A proline at the start of a helix is the landmark of this site on a bacterial type II toxin-antitoxin system RelE/ParE family toxin. The helix continues with glutamines, leucines and aspartates, offering both polar and hydrophobic surface.

The toxin's sequence is: MRRGVVSKSPQAQLDILDAALFIAEGDPLASDRFVDALTTTFDRLATFPLIGRARPELAPGLRSFPHRTYVIFYRPTPRGVHIVRVLHGARDLPPLLEDL

The starting binder is an antibody Fv: VH: EVQLVESGGGLVQPGGSLRLSCATSGYSSSYLLIHWVRQAPGKGLEWVASIVMRDDETNYNQRFKGRFTISLDKSKRTAYLQMNSLRAEDTAVYYCASYRRYVLGYWGQGTLVTVSS VL: DIQMTQSPSSLSASVGDRVTITCRASQSLNDFGDDFLHWYQQKPGKAPKVLISYASSLQSGVPSRFSGSGSGTDFTLTISSLQPEDFATYYCQHSMYIPITFGQGTKVEIK

Modelled complex:
Amino acid sequence: MRRGVVSKSPQAQLDILDAALFIAEGDPLASDRFVDALTTTFDRLATFPLIGRARPELAPGLRSFPHRTYVIFYRPTPRGVHIVRVLHGARDLPPLLEDL
Amino acid sequence: EVQLVESGGGLVQPGGSLRLSCATSGYSSSYLLIHWVRQAPGKGLEWVASIVMRDDETNYNQRFKGRFTISLDKSKRTAYLQMNSLRAEDTAVYYCASYRRYVLGYWGQGTLVTVSS
Amino acid sequence: DIQMTQSPSSLSASVGDRVTITCRASQSLNDFGDDFLHWYQQKPGKAPKVLISYASSLQSGVPSRFSGSGSGTDFTLTISSLQPEDFATYYCQHSMYIPITFGQGTKVEIK
């Protein structure tokens, strides 16, 4: 099977940075492992774009997939996936997404 | 404390080349976004390029297409801006910047590039 | 690309004046309930300093005389009572898409 392509919105890149820096305050090695695991999860979503939960109530074509205490929001693409956001599950996810 | 320090600016003739460096320190994660932003004398801020330190993802302002290349040395935690085919309008102070909580909150002091005969 | 237009390009004001600077984006900067618009202050010979994030969130250590408002495409920075240290150039900047872009700047000068 061809390797899927992962693309990220600018907001998703900043979400990942913020998460990595937050985790690194406690443990820099845990931060690096978090980013490695997240990258592996993105590659899995790019190979199997429909394994996440459909979220049409939030936005057209949007899907979500849990990753540790975070939730990955993404859309399938012809070549893989586009990562829209990576948000902490204890954050105010409904307020951040309610305006959709 | 996060610190960014630019170096490598100077005087260069039109058509010349110059490599700028942005040394970073104080980050506790390998995931870092670095931007180059320039400012011509008496002018506004202009975004040039960015790179994600961990995965080498690059983005460029198309205005400079083919002339400027951003790169990394991960072991030194240093980003580079290779500037080729320089023109007089490339005369500017070049800043490197990085994010603090979703905004460009960390900036270097800037390094002056002067392109003149 | 998103074009960022500031108005005015420059202004002269006295200490104590109320100053208003506008920024218009060519596309909406709202995504998932957040406006990805930020305001920076720059003094001569210095790097820019962030004042306001997400249109209206005042950064730590920034005086309360600074405020931001607006959403979507139209944004405003207000200085309620101008102080001597506020004479500077102000930039809006979006982080919605690549390329990120800055407004052309608004220079606030002493009258």
């Amino acid at each position: 099977m061809r390797r899927g392509v992962v693309s990220k919105s600018p907001q998703a890149q900043l979400d990942i940075l913020d998460a990595a820096l937050f985790i690194a305050e406690g443990d820099p090695l845990a931060s690096d492992r978090f980013v490695d695991a997240l990258t592996t999860t993105f590659d899995r979503l790019a190979t199997f774009p429909l394994i996440g939960r459909a979220r049409p109530e939030l936005a057209p074509g949007l899907r979500s997939f849990p990753h540790r205490t975070y939730v990955i929001f993404y859309r399938p693409t012809p070549r893989g996936v586009h990562i829209v956001r990576v948000l902490h599950g204890a954050r105010d996810l409904p307020p951040l997404l309610e305006d959709l | 404390e996060v610190q960014l320090v630019e170096s490598g600016g100077g005087l260069v003739q039109p058509g010349g080349s110059l490599r700028l460096s942005c040394a970073t320190s104080g980050y506790s994660s390998s995931y870092l976004l670095i931007h180059w932003v320039r400012q011509a004398p008496g002018k506004g801020l202009e975004w040039v390029a960015s790179i994600v330190m961990r995965d080498d993802e690059t983005n460029y302002n198309q205005r400079f297409k083919g002339r400027f290349t951003i790169s990394l040395d991960k072991s030194k935690r240093t980003a580079y801006l290779q500037m080729n085919s320089l023109r007089a309008e490339d005369t500017a102070v070049y800043y490197c910047a990085s994010y603090r909580r979703y905004v460009l909150g960390y900036w270097g002091q800037g390094t002056l590039v002067t392109v003149s005969s | 690309d998103i074009q960022m237009t500031q108005s005015p390009s420059s202004l002269s004001a006295s200490v104590g004046d109320r100053v208003t600077i506008t920024c218009r984006a060519s596309q909406s900067l709202n995504d998932f309930g957040d406006d990805f618009l930020h305001w920076y202050q720059q003094k001569p010979g210095k790097a820019p300093k962030v004042l306001i994030s997400y249109a209206s969130s005042l950064q730590s250590g920034v005086p309360s005389r600074f405020s931001g408002s607006g959403s979507g495409t139209d944004f405003t920075l207000t200085i309620s009572s101008l102080q001597p240290e506020d004479f500077a150039t102000y930039y809006c900047q979006h982080s919605m898409y690549i390329p990120i872009t800055f407004g052309q700047g608004t220079k606030v000068e002493i009258k």

Binder residues are marked VH or VL, and unmarked residues belong to the toxin. Numbering is sequential along each chain and follows no antibody scheme. Every structure and outcome here is a prediction, with nothing measured. At each step, a script mutates the template, the best design so far.

## Step 1: Four mutations across three loops

VH Tyr99→Val and VH Tyr102→Phe accompany VL Asp31→His and VL Ser95→Thr. VH Tyr99 rests on Leu14 and Leu17, while VH Tyr102 lies along Leu14, Asp15 and Asp18, hydrogen-bonding to Asp15. Both VL residues graze Gln11.

The variant ranks far lower and has no reliable pose. Losing a ring and a hydrogen bond may contribute, but the mutations cannot be judged separately.

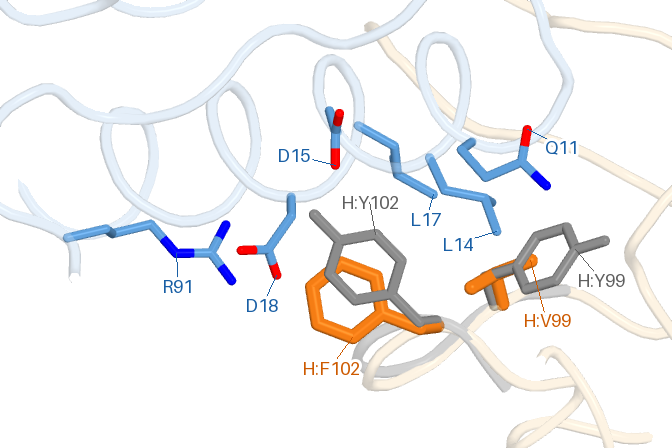
VH Tyr102→Phe and VH Tyr99→Val are overlaid on the template's pose near Leu14, Asp15 and Leu17, with old side chains gray, new ones orange and toxin residues blue. These views use one predicted model apiece and draw its polar contacts as dashes; the text follows the consensus of the predictions, so the two can differ.

## Step 2: VL position 96

VL Met96→Trp replaces a residue whose backbone hydrogen-bonds to Gln11. By the model, the variant is far less likely to bind. Its placement is uncertain, but the bulky indole may disturb the loop that presents this backbone.

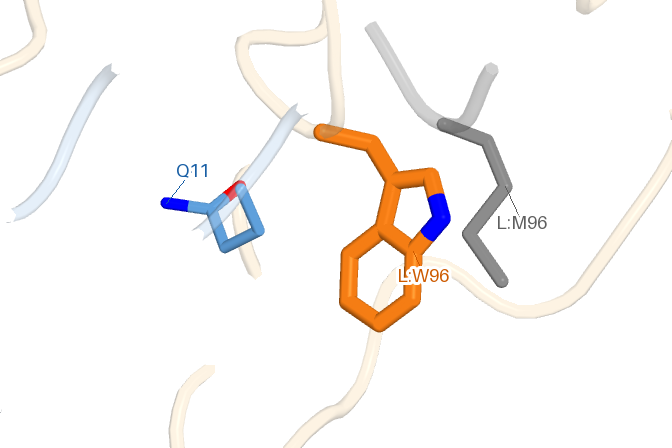
VL Met96→Trp is shown beside Gln11.

## Step 3: VH position 31

VH Tyr31→Trp enlarges a ring lying against Ile16, Leu17 and Val35. The mutation is computed to be unfavorable. No dependable pose emerges, and this hydrophobic patch may fit tyrosine better than a wider ring.

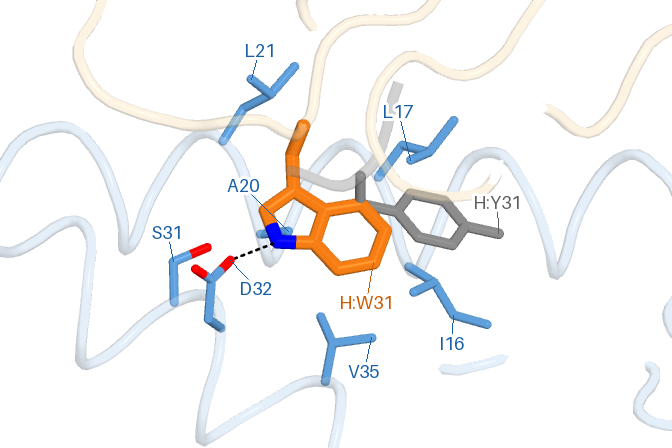
VH Tyr31→Trp appears with Ile16, Leu17 and Val35.

## Step 4: Two serines, an arginine and a phenylalanine

VH Ser28→Phe, VH Ser30→Tyr and VH Arg101→Lys join VL Phe32→Arg. In order, the old residues skim the region around Glu25, hydrogen-bond to Asp32, form a salt bridge with Asp18, and press against Val84, Arg85 and Leu97.

The calculation strongly disfavors the set and cannot place it with confidence. Putting charge where the phenyl ring sits is one possible cause.

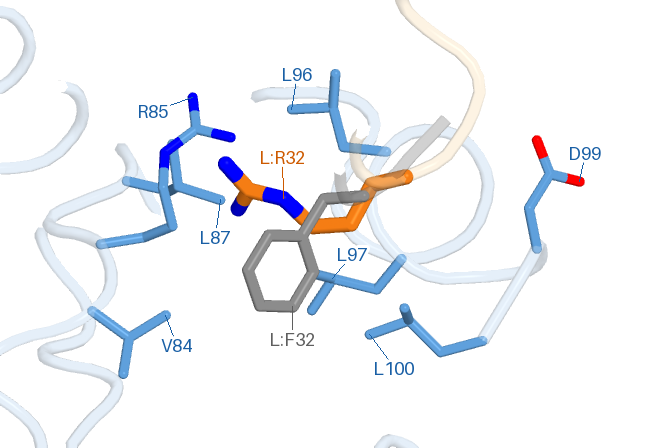
VL Phe32→Arg is overlaid on the template's pose near Val84, Arg85 and Leu97.

## Step 5: VH position 54

VH Arg54→Leu removes an arginine that forms salt bridges with Asp32 and Asp36, hydrogen-bonds to the Asp32 backbone and touches Val35. The ranking is essentially unchanged, and the template stays.

Leucine keeps only the Val35 contact. The salt bridges probably add little, as is common where water competes for charged groups.

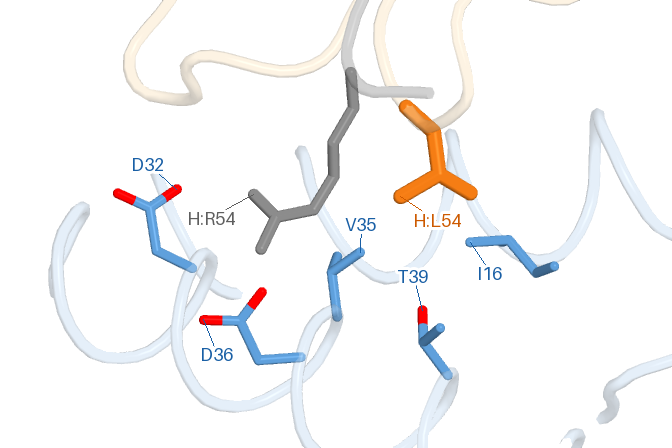
VH Arg54→Leu is shown with Asp32, Val35 and Asp36.

## Step 6: Three charges and an isoleucine

VH Tyr102→Lys comes with VL Phe32→Asp, VL Gly33→Asp and VL Met96→Ile. In the template, the tyrosine bonds to Asp15, the phenylalanine lies against Val84 and Leu97, the glycine brushes Leu96, and the methionine backbone bonds to Gln11.

Together they are predicted to diminish binding sharply, leaving no trustworthy pose. Carboxylates beside hydrophobic residues may be costly, though no mutation is isolated.

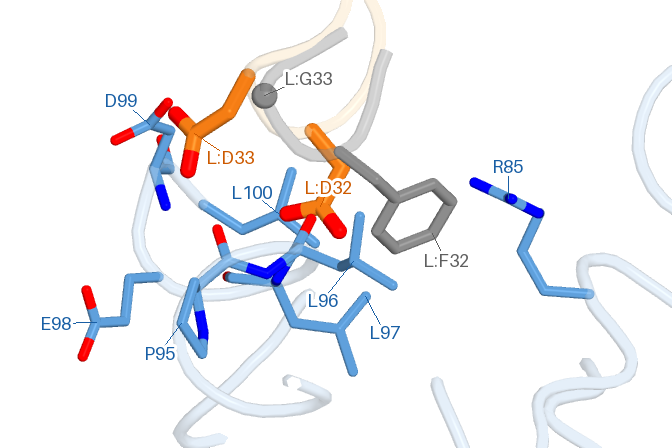
VL Phe32→Asp and VL Gly33→Asp are overlaid on the template's pose near Arg85, Leu96 and Leu97.

## Step 7: VL position 98

VL Ile98→Trp puts a large aromatic group where isoleucine touches Pro10. The mutation is predicted to boost binding, and the variant becomes the template.

Tryptophan covers Pro10, reaches Gln13 and hydrogen-bonds to the Lys8 backbone. An indole offers a flat face for proline and an NH for a carbonyl, which probably explains the gain. Elsewhere, VL Asp31 pairs with Arg75 and VL Phe32 reaches Leu58, while VH Tyr99 leaves Leu17.

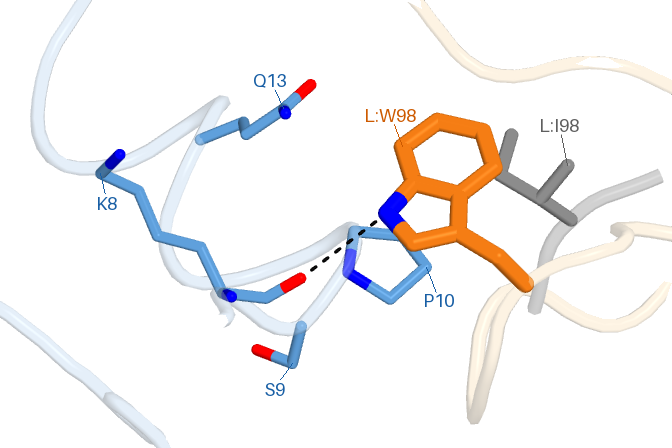
VL Ile98→Trp appears with Lys8, Ser9, Pro10 and Gln13.

## Step 8: VL position 32

VL Phe32→Arg now comes alone, replacing a ring nestled among Leu58, Leu62, Phe73, Arg85 and Leu87. The variant ranks far lower.

There is no reliable pose, but a hydrophobic patch that already carries Arg85 should be a poor home for positive charge. This mutation could account for the result of step 4.

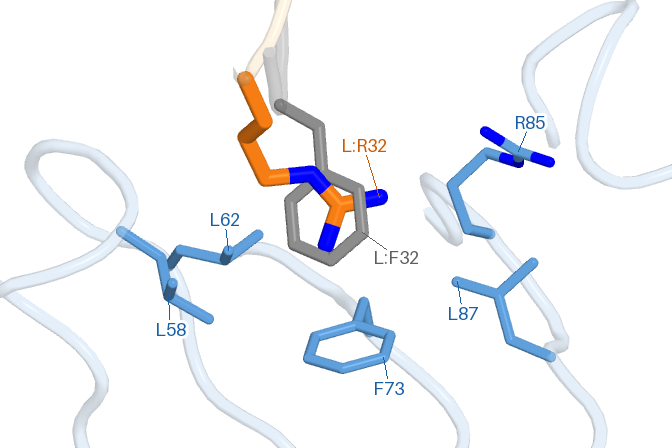
VL Phe32→Arg is shown among Leu58, Leu62, Phe73, Arg85 and Leu87.

## Step 9: Glycine at VH position 54

VH Arg54→Gly deletes a side chain that contacts Val35, Asp36 and the Asp32 backbone. Predicted binding hardly moves, and the template is retained. Glycine makes no lasting contact, again suggesting that the arginine contributes little.

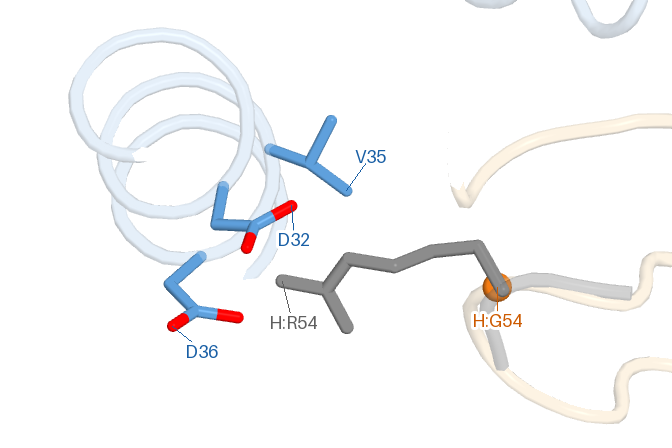
VH Arg54→Gly appears with Asp32, Val35 and Asp36.

## Step 10: CDR-H3 and CDR-L3

VH Tyr102→Lys is combined with VL Met96→Glu, VL Trp98→Leu and VL Ile100→Val. The tyrosine lies along the helix and bonds to Asp15. The methionine grazes Pro10, the tryptophan and isoleucine rest on it, and the tryptophan also bonds to the Lys8 backbone.

By the model, this variant is much less likely to bind, and its pose is unresolved. Loss of the indole is a plausible contributor.

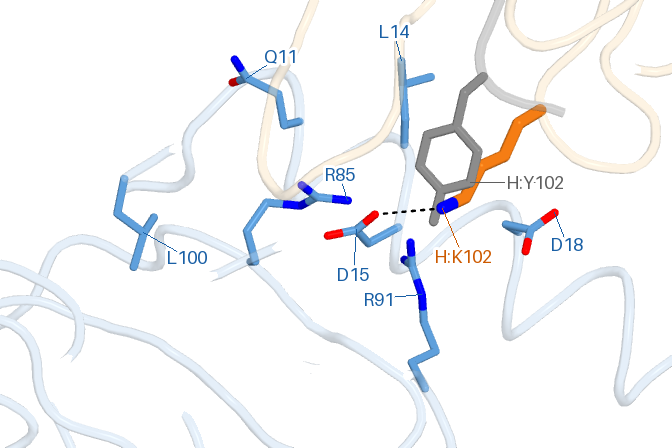
VH Tyr102→Lys is shown with Gln11, Leu14, Asp15 and Asp18.

## Step 11: VL position 95

VL Ser95→Asn lengthens a residue that only skims Pro10 and Gln11. The calculation favors the mutation, which enters the template.

Asparagine still touches lightly, now reaching Leu14 too. VH Asp55 gains a salt bridge with Lys8, while contacts to Ala20, Leu58 and Arg75 lapse elsewhere. An amide may suit Gln11, but the contacts do not clearly explain the gain.

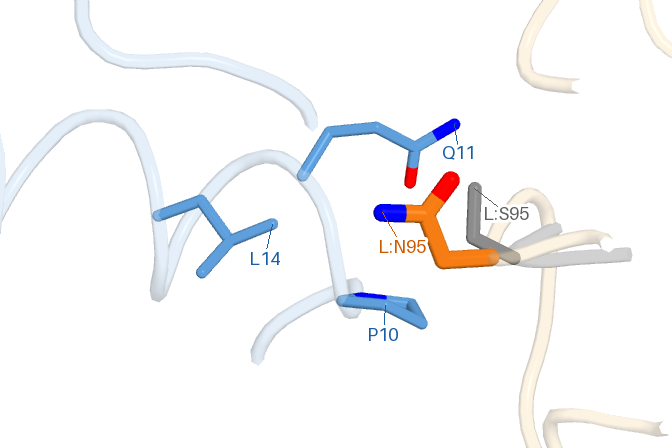
VL Ser95→Asn appears with Pro10, Gln11 and Leu14.

## Step 12: VL position 100

VL Ile100→Phe makes another neighbor of Pro10 aromatic. It is computed to be highly unfavorable.

Phenylalanine still meets Pro10, but VL Trp98 and VH Leu33 lose Gln13, VH Asp55 loses Lys8, and VH Arg101 approaches the like-charged Arg91. The larger side chain may wedge the surrounding interface out of register.

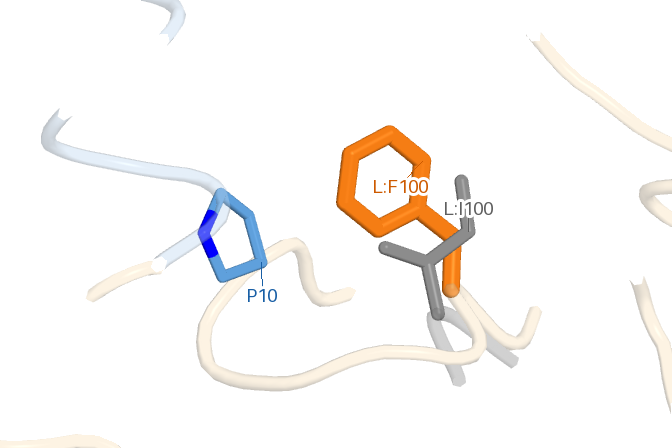
VL Ile100→Phe is shown beside Pro10.

## Step 13: CDR-H1, CDR-H2 and CDR-L1

VH Leu32→Tyr, VH Leu33→Ile and VH Arg54→Phe accompany VL Phe36→Gln. VH Leu32 has no stable contact, whereas VH Leu33 touches Gln13, Leu14 and Leu17. VH Arg54 engages Asp32, Val35 and Asp36, and VL Phe36 leans on Gln11.

The variant ranks higher, and all four mutations enter the template. VH Phe54 spans Leu17 and Val35, VH Ile33 keeps Gln13 and Leu17, and VH Tyr32 brushes Leu17. VL Gln36 hydrogen-bonds to Gln11. VH Tyr31 shifts from Ile16 to Ala20 and Leu21 and takes over the bond to Asp32 from VH Ser30.

Hydrophobic cover for Leu17 and a polar partner for Gln11 may both help, but the credit belongs to the set.

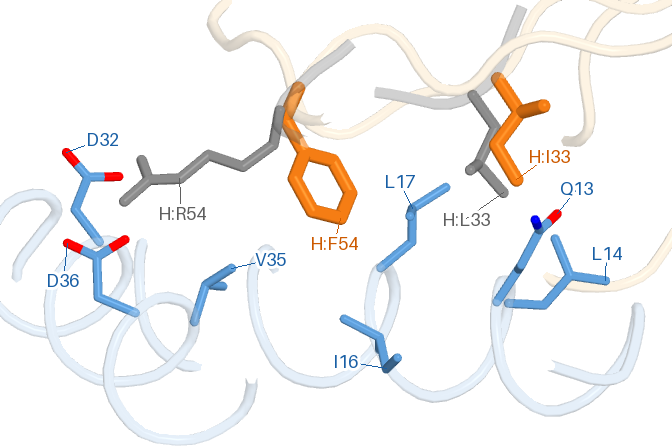
VH Arg54→Phe and VH Leu33→Ile appear with Gln13, Leu17, Asp32 and Val35.

## Step 14: Three rings and a glycine

VH Phe54→Met and VH Tyr99→Lys join VL Phe32→Tyr and VL Gly33→Asn. Between them, the VH rings cover Leu14, Leu17 and Val35. VL Phe32 sits among Phe73, Arg85, Leu87, Leu93 and Leu96, and VL Gly33 skirts the loop around Pro95.

The set is predicted to diminish binding greatly. VH Met54 retains only Val35, and VH Lys99 lies on Leu14. VL Tyr32 moves to Leu58, Leu62 and Val84, while VL Asn33 meets Leu87. Polar groups on hydrophobic surfaces may outweigh new bonds to Arg85 and Gln11 elsewhere.

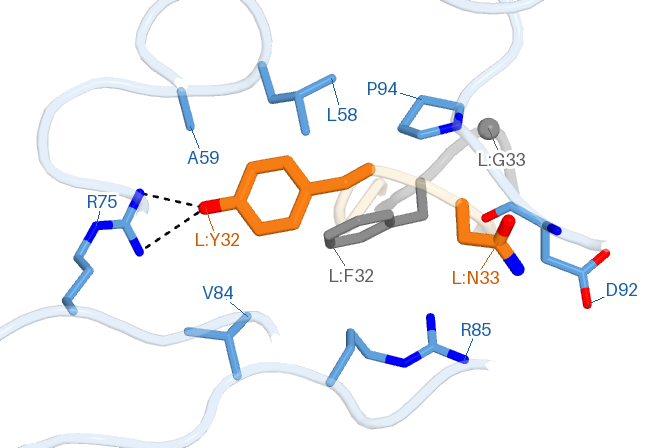
VL Phe32→Tyr and VL Gly33→Asn are shown with Leu58, Val84, Arg85 and Pro94.

## Step 15: Leucine at VL position 98

VL Trp98→Leu replaces the indole that covers Ser9, Pro10 and Gln13 and bonds to the Lys8 backbone. The calculation strongly disfavors it.

Leucine holds only Pro10, and the pose shifts, with VH Tyr31 losing Ala20, Leu21 and Asp32. The tryptophan thus appears to help position the whole Fv.

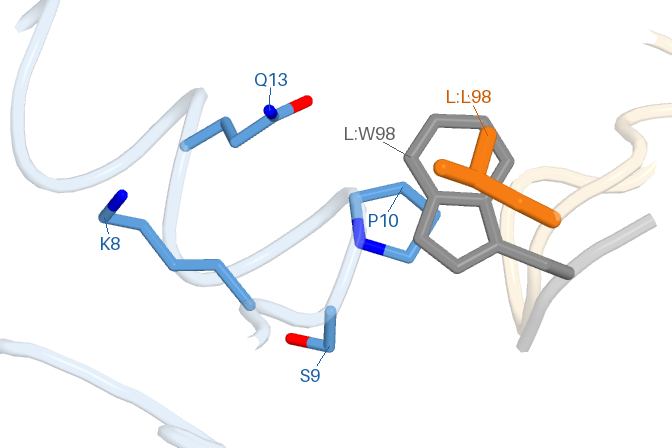
VL Trp98→Leu appears with Lys8, Ser9, Pro10 and Gln13.

## Step 16: Phenylalanine at VL position 98

VL Trp98→Phe puts a smaller ring at the same site over Pro10. The variant ranks lower, though by less than with leucine.

Phenylalanine keeps Pro10 and Gln13 but loses Ser9 and the bond to Lys8. The series suggests that an aromatic face supplies part of the benefit, and the indole's size or NH the rest.

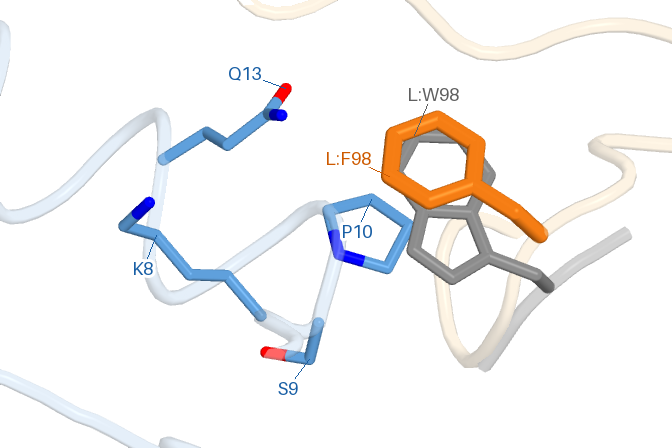
VL Trp98→Phe is shown with Lys8, Ser9, Pro10 and Gln13.

## Step 17: VL position 97

VL Tyr97→His changes a residue in glancing contact with Pro10. The variant ranks about level, so the template stands. Histidine touches just as lightly, probably leaving little to gain or lose.

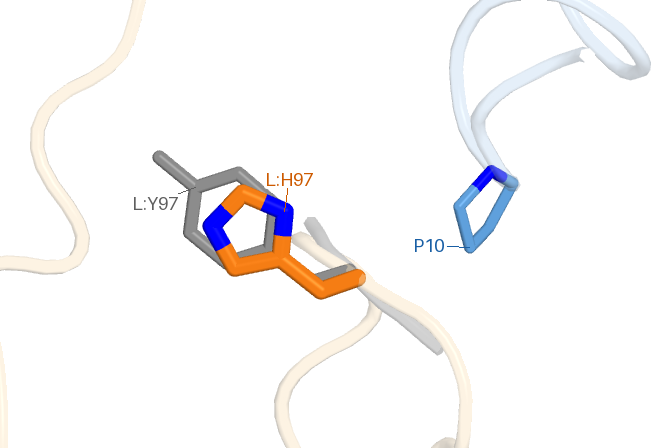
VL Tyr97→His appears beside Pro10.

## Step 18: VH position 102

VH Tyr102→Ser shortens a side chain that lies on Leu14, Asp15 and Asp18 and hydrogen-bonds to Asp15. The mutation is computed to be roughly neutral and is not kept.

Serine bonds to Asp18 instead, while Arg85 gains a backbone hydrogen bond with VL Asp31 and a salt bridge with VL Asp34. These may offset the lost packing.

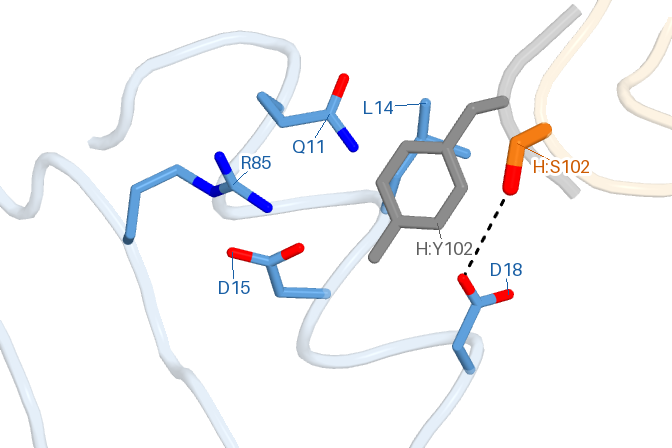
VH Tyr102→Ser is shown with Leu14, Asp15, Asp18 and Arg85.

## The resulting design

The best design comes from step 13. It carries VH Leu32→Tyr, VH Leu33→Ile, VH Arg54→Phe, VL Phe36→Gln, VL Ser95→Asn and VL Ile98→Trp. It ranks far higher than the start, and its interface is predicted with confidence.

Its sequence is: VH: EVQLVESGGGLVQPGGSLRLSCATSGYSSSYYIIHWVRQAPGKGLEWVASIVMFDDETNYNQRFKGRFTISLDKSKRTAYLQMNSLRAEDTAVYYCASYRRYVLGYWGQGTLVTVSS VL: DIQMTQSPSSLSASVGDRVTITCRASQSLNDFGDDQLHWYQQKPGKAPKVLISYASSLQSGVPSRFSGSGSGTDFTLTISSLQPEDFATYYCQHNMYWPITFGQGTKVEIK

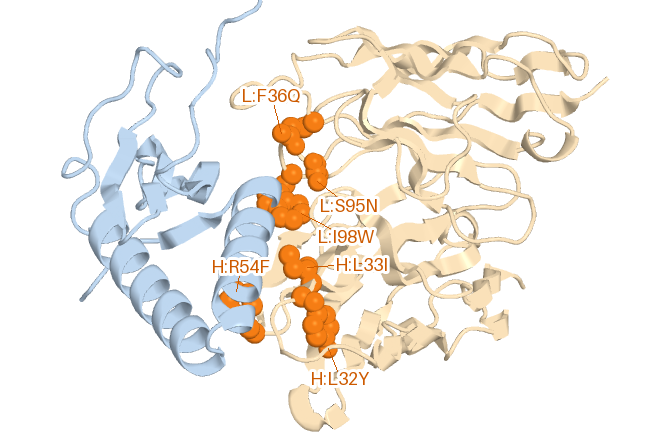
The whole complex shows the toxin in pale blue and the Fv in pale orange, with side chains that differ from the start as orange spheres.

## What the toxin wants from a binder

The predictions favor two aromatic anchors. VL Trp98 covers Pro10 and bonds to the Lys8 backbone, and isoleucine, leucine and phenylalanine all rank below it. VL Phe32 occupies the hydrophobic patch around Phe73 and Leu87, where arginine is strongly disfavored.

Along the helix, the favored design matches polarity residue by residue. The amides of VL Gln36 and VL Asn95 both hydrogen-bond to Gln11 in this design, and VH Glu57 pairs with Lys8 and Gln13. VH Tyr31, VH Ile33, VH Phe54 and VH Tyr99 cover the hydrophobic strip of Leu14, Leu17, Leu21 and neighboring Val35. The model tolerates losing the salt bridges at VH position 54, and accepts serine at VH position 102 or histidine at VL position 97.

The predictions argue against shrinking VL Trp98, putting charge at VL position 32, or adding bulk through tryptophan at VH position 31 or VL position 96, or phenylalanine at VL position 100.